Scientist: The target is a Rieske domain-containing protein from Paenibacillus sambharensis, possibly just one domain of it: MQRPPKAGDTMYCPLCEKSYYRFREDIIPGTVLRGSSVEPIGDAELPQPGNKIECPVHHLPFEIRGGE

The starting design is a 94-residue minibinder: QKVDISEKVDDNGYEASLILSVEANGKTFNMSVQQYGDKDDEDKSWVMAFVDGDASPEILKEAEKALKKELKKAKSKILKKNIQAGLNVVKDLQ

Predicted structure:
């Protein structure tokens, strides 16, 4: 499922079996979402510009999962 | 300066990543541009970008120059779209 994320969706690592970030707002196709539009879950560190946005433990791409 | 561009395509879609770091006059600008989409429908793709550091005109000009160079080198539409998204962000910051 490759839909644009909606507010509440999360960036999930299947190997960690947890989500690291949650989207604060809907992504509108054709626009660029800024980093302030995601929030860390728990004590996760914010995504670091200049590095890939990936699971910090496994270095794999996140899956986008629905919130509720 | 550092520019790292990659893409991954599989049966479920594609992911592309642009990583940019520019240093000038003791200042640094960092940007990551992540693109996701359906290989068969570019209109359904979406992009997010994260930036931090110095956004002065001179460092953004260097970032723009580096991205234009990479755009000329890019061999796929996916990479070109990712790089153009990064160029748009840099231009919007100016």
């Amino acid at each position: 499922m490759q839909r644009p994320p909606k507010a509440g969706d999360t960036m999930y690592c299947p190997l960690c079996e947890k989500s690291y970030y949650r989207f604060r707002e809907d992504i509108i196709p054709g626009t660029v979402l800024r980093g302030s539009s995601v929030e860390p879950i728990g004590d996760a560190e914010l995504p670091q510009p200049g590095n890939k946005i990936e699971c910090p433990v496994h270095h794999l791409p996140f899956e986008i999962r629905g919130g509720e | 300066q550092k520019v790292d561009i990659s893409e991954k395509v599989d049966d479920n879609g594609y992911e592309a990543s642009l990583i940019l770091s520019v240093e000038a006059n003791g200042k640094t600008f960092n940007m990551s541009v992540q693109q996701y989409g359906d290989k068969d429908d570019e209109d359904k793709s979406w992009v997010m970008a994260f930036v931090d550091g110095d956004a002065s005109p001179e460092i953004l000009k260097e970032a723009e120059k580096a991205l234009k160079k990479e755009l000329k080198k890019a061999k796929s539409k996916i990479l070109k779209k990712n790089i153009q998204a990064g160029l748009n962000v840099v231009k919007d910051l100016q």

How does it sit?

Colleague: Its fourth strand pairs with the target, binder V47 and A49 making backbone hydrogen bonds to target L33, and A49 also to G35. Binder W46 rests against target P4, P5, I27 and I64, while binder M48 and F50 cover further nonpolar surface. Binder I19 and S32 meet the target loop around G50. All structures and outcomes here are computed, and confirming them would take experiments.

Scientist: What does V47A/M48I do in the first trial?

Colleague: It comes out ahead in the prediction and becomes the working design. On the fourth strand, A47 keeps the backbone bond to target L33 and adds contact with V32. I48 still touches target L33 but leaves M11 and F23, and binder V89 gains target R34. Either swap could be responsible.

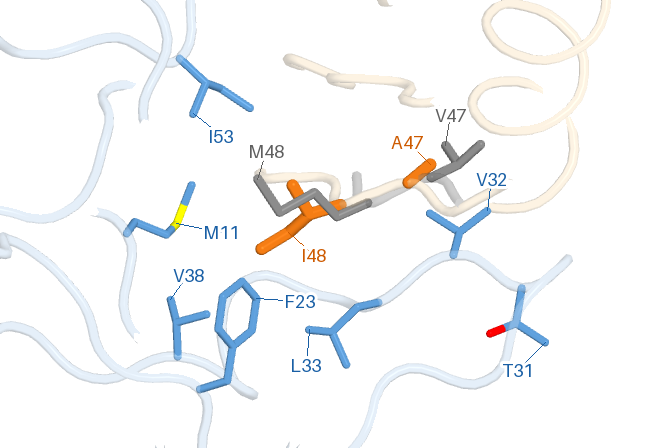
V47A/M48I near target M11, F23, V32 and L33, with old side chains gray, new ones orange and target residues blue. The close-ups each come from a single predicted structure, whose polar contacts are dashed; the text counts only contacts that most of the models share.

Scientist: And K65E, in the first helix?

Colleague: The prediction is essentially unchanged, so K65 stays. Neither side chain makes lasting contact with the target, which probably explains why reversing the charge matters so little.

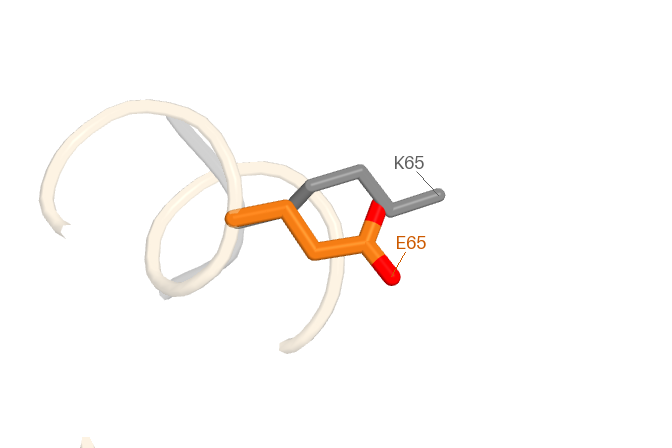
K65E, with no target residue close enough to draw.

Scientist: What about A47I/F50V, on the fourth strand?

Colleague: That is a predicted loss, and both swaps are dropped. I47 keeps alanine's contacts, but the smaller V50 gives up target G35, V38 and P47, retaining I53 and adding P49. Binder V89 also loses target R34. Removing the broad ring may be the cost, though this trial cannot separate the swaps.

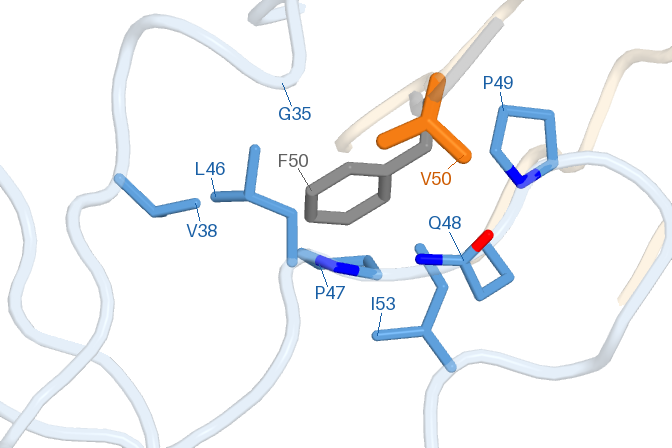
F50V beside target G35, V38, P47, P49 and I53.

Scientist: How does S6T/D38Y fare?

Colleague: It brings a large predicted gain, and both swaps carry forward. Position 6, on the first strand, only grazes target K52 either way. In a binder loop, D38 touches just target M1, whereas Y38 lies along Q2, R3 and P4 and hydrogen-bonds to the R3 backbone. Binder I48 also gains target V38. Tyrosine, offering both a ring and a hydrogen-bond donor, seems the likelier contributor.

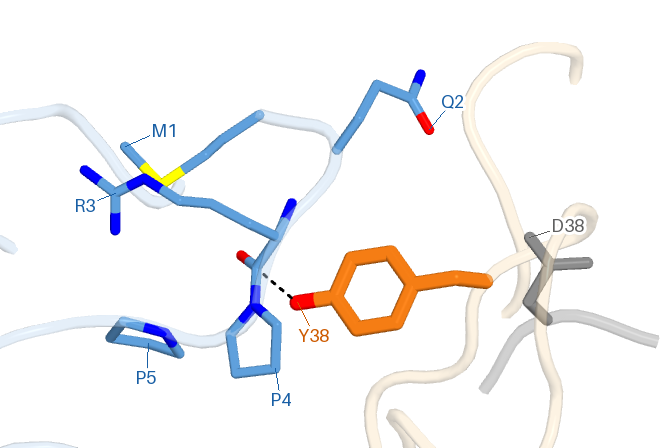
D38Y alongside target M1 through P5.

Scientist: What happens with V89N, in the second helix?

Colleague: It comes out behind in the prediction, so valine stays. V89 leans on target V32 and R34, which asparagine hardly reaches, and binder A85 loses target V32 too. A polar amide seems a poor match for that surface.

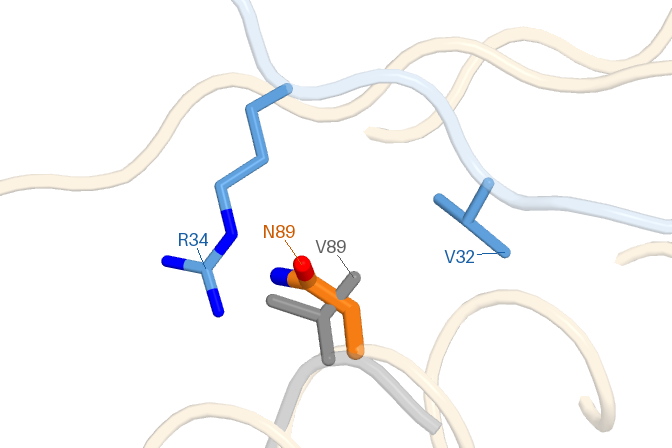
V89N opposite target V32 and R34.

Scientist: And F50L/D52P, on the fourth strand?

Colleague: The pair is predicted to be tolerated, with no real advantage, so the working design stands. L50 trades target G35 and V38 for Q48 and P49, keeping P47 and I53. Proline touches target P49 as aspartate does. Gains and losses elsewhere may roughly cancel, and leucine plausibly supplies enough nonpolar bulk.

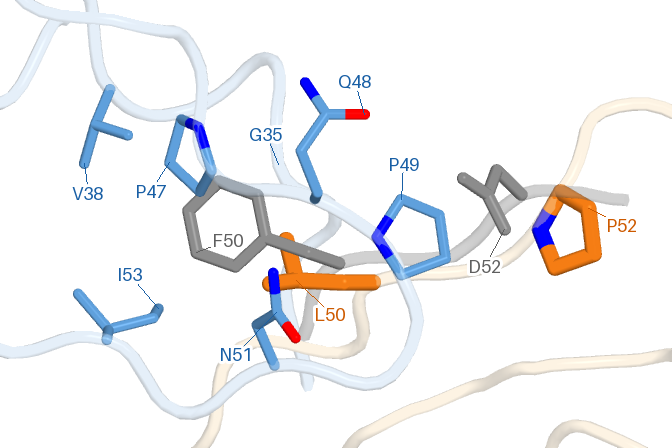
F50L/D52P near target P47, Q48, P49 and I53.

Scientist: What comes of I19S/I48M?

Colleague: A predicted loss, so neither is kept. On the second strand, I19 lies against target G50, N51 and K52, which the small serine only skims. M48 keeps target L33 and exchanges V38 for M11 and I53, while binder W46, A85 and V89 shed contacts. Either swap might be harmful.

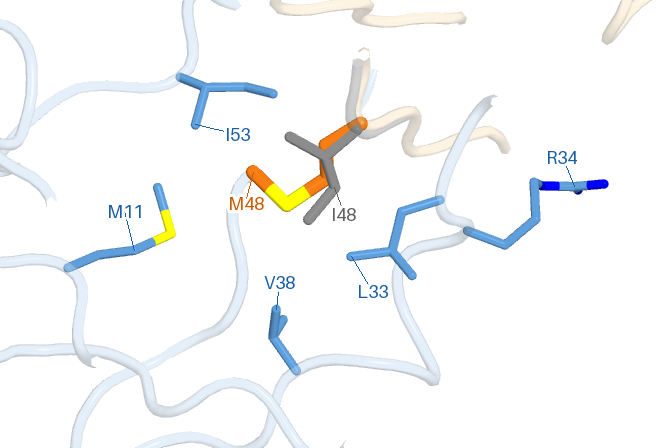
I48M among target M11, L33, V38 and I53.

Scientist: How about K8D, on the first strand?

Colleague: It is predicted to be advantageous and joins the working design. Lysine has no stable partner, whereas aspartate forms a salt bridge with target K52. Binder Y36 also gains target I64. Replacing a like charge with an opposite one is the probable benefit.

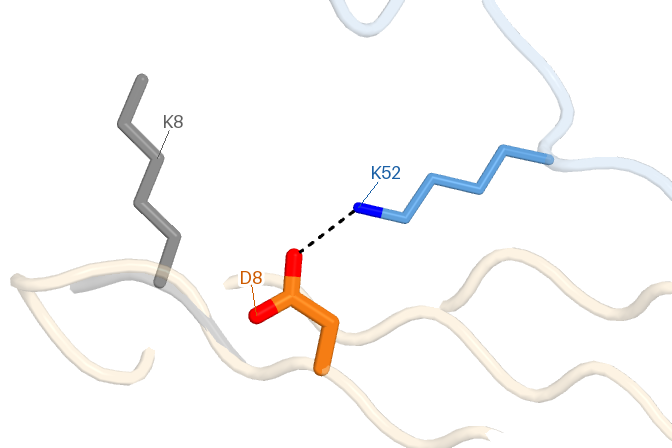
K8D beside target K52, with the old binder laid onto the new pose.

Scientist: And V51Y, on the fourth strand?

Colleague: It comes out far behind in the prediction and is discarded. Both residues merely brush target R34 and P49, so local contacts don't explain it. Elsewhere, binder D92 gains a salt bridge to target R34, but three binder residues lose links: D8 to target K52, Y36 to I64, and K44 to the Q2 backbone. The binder may have shifted.

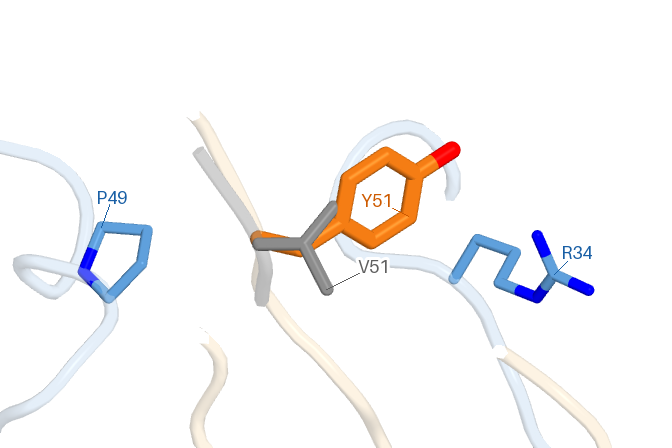
V51Y near target R34 and P49.

Scientist: What does I48F do?

Colleague: It is predicted to be severely damaging, so isoleucine remains. The ring keeps target L33 and reaches M11, F23 and I53 instead of V38, yet those same links from binder D8, Y36 and K44 disappear. Extra bulk on the pairing strand may unseat the surrounding interface.

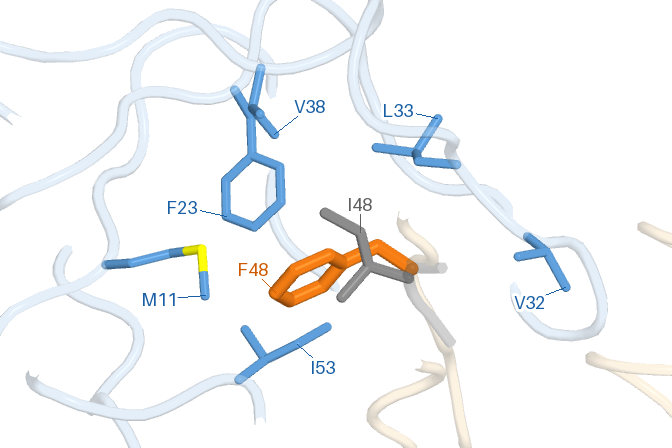
I48F among target M11, F23, L33, V38 and I53.

Scientist: What about Y36F/A47T?

Colleague: The predicted loss is large, and the pair is rejected. No reliable binding arrangement emerges, so the new contacts are unknown. In the working design, third-strand Y36 hydrogen-bonds to the backbone of target F62, and A47 pairs with target T31 and L33. Losing the tyrosine hydroxyl or adding a polar branch at 47 could hurt, but that is conjecture.

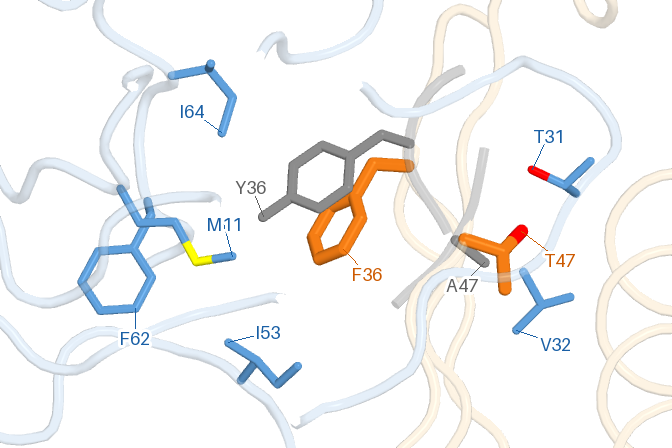
Y36F/A47T with target T31, V32, F62 and I64.

Scientist: And Y38W, in the loop?

Colleague: Tryptophan falls far behind in the prediction and is dropped. It touches target Q2 but loses R3, including the hydrogen bond. Backbone bonds from binder S45 and A47 to target G30 and G30's neighbor T31 also go, suggesting that the larger ring disturbs the strand pairing.

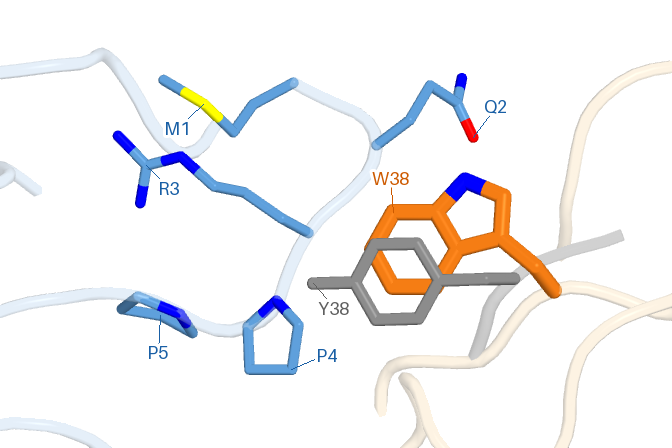
Y38W beside target Q2, R3 and P4.

Scientist: How does Y38L/I48V turn out?

Colleague: It is a heavy predicted loss, leaving the working design as it is. L38 only grazes target M1 and Q2 and lacks the bond to R3. The shorter V48 leaves target L33 and V38 for F23. Binder D8, Y36 and K44 lose polar links too, and the blame cannot be divided between the swaps.

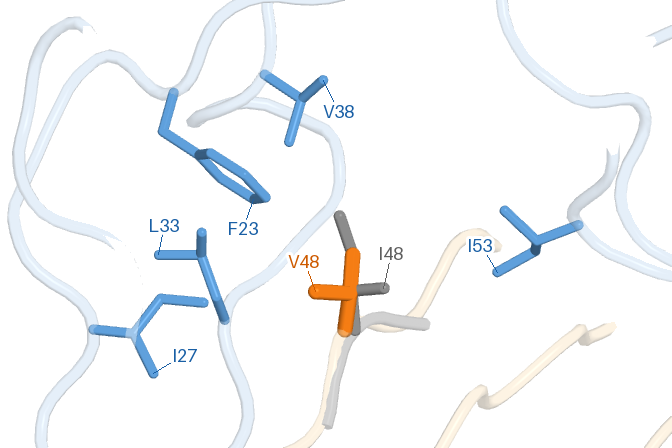
I48V near target F23, L33 and V38.

Scientist: What about D8E?

Colleague: It comes out level in the prediction, so D8 stays. Glutamate keeps the salt bridge to target K52 and also rests against it. Charge appears to matter more than length here.

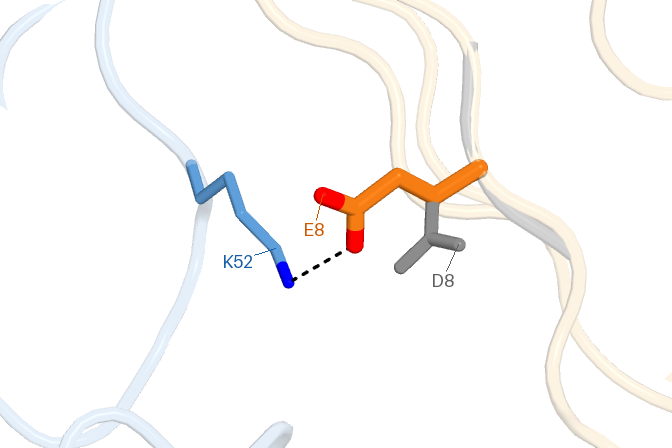
D8E beside target K52.

Scientist: And A47V/V89L?

Colleague: Together they are predicted to be highly damaging, and neither is adopted. A47 pairs with target T31 and L33, and V89 meets target V32 and R34. Enlarging both might crowd that strand, but the variant cannot be placed with confidence, so the cause is uncertain.

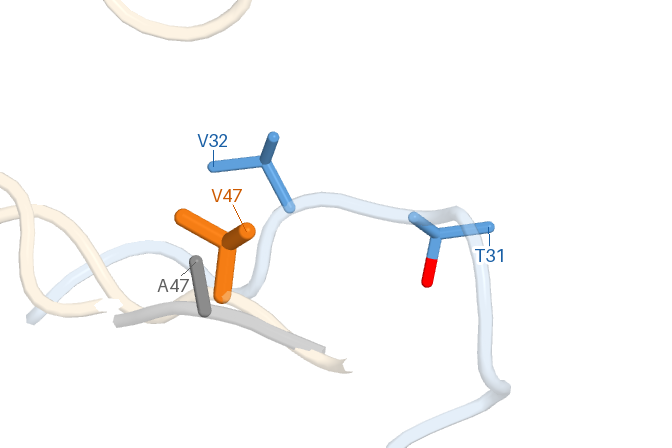
A47V with target T31 and V32.

Scientist: What happens with Y38F/N88Q?

Colleague: The pair lands far behind in the prediction and is set aside. F38 still touches target Q2 and R3 but lacks the hydroxyl for the backbone bond. In the second helix, Q88 loses asparagine's faint contact with target V32. Binder D8, Y36 and K44 again lose links. The missing hydroxyl is a plausible cause, though not an isolated one.

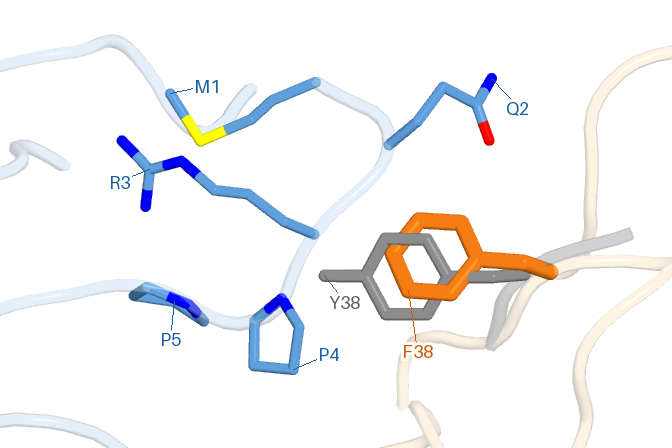
Y38F alongside target Q2, R3 and P4.

Scientist: Which design is best overall?

Colleague: The one carrying S6T/K8D/D38Y/V47A/M48I, which comes out far ahead of the start in the prediction and has a confidently modelled interface: QKVDITEDVDDNGYEASLILSVEANGKTFNMSVQQYGYKDDEDKSWAIAFVDGDASPEILKEAEKALKKELKKAKSKILKKNIQAGLNVVKDLQ

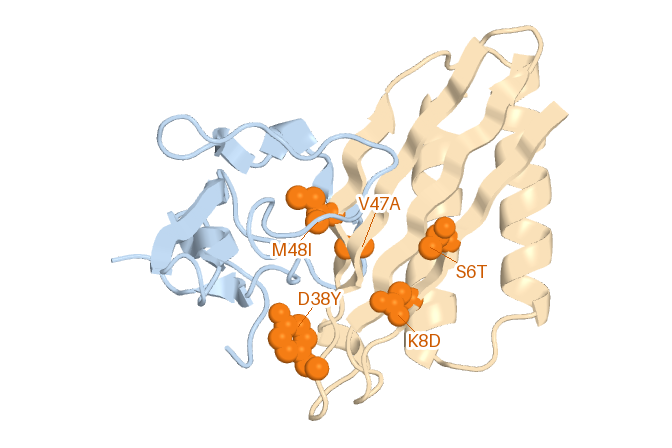
The final complex, with the target pale blue, the binder pale orange and side chains that differ from the start as orange spheres.

Scientist: So what does this target want from a binder?

Colleague: The predictions favor a strand that pairs with the target backbone between G30 and G35, through binder S45, A47 and A49. Nonpolar side chains fill in around it: W46, a medium-sized isoleucine at 48, and phenylalanine at 50, where leucine is tolerated alongside D52P. They also favor valine at binder 89 against target V32 and R34, and possibly isoleucine at 19 against the target's G50 loop.

Among polar contacts, they favor an acidic residue at binder 8 facing target K52, and tyrosine at 38 bonding to the target R3 backbone. Binder Y36 may play a similar role at target F62.

They disfavor phenylalanine at binder 48, tyrosine at 51, tryptophan at 38 and asparagine at 89. Branched replacements for A47 also fare poorly, though always alongside another swap. Touching more of the target at one position is no assurance of a predicted gain when the surrounding hydrogen bonds and salt bridge give way.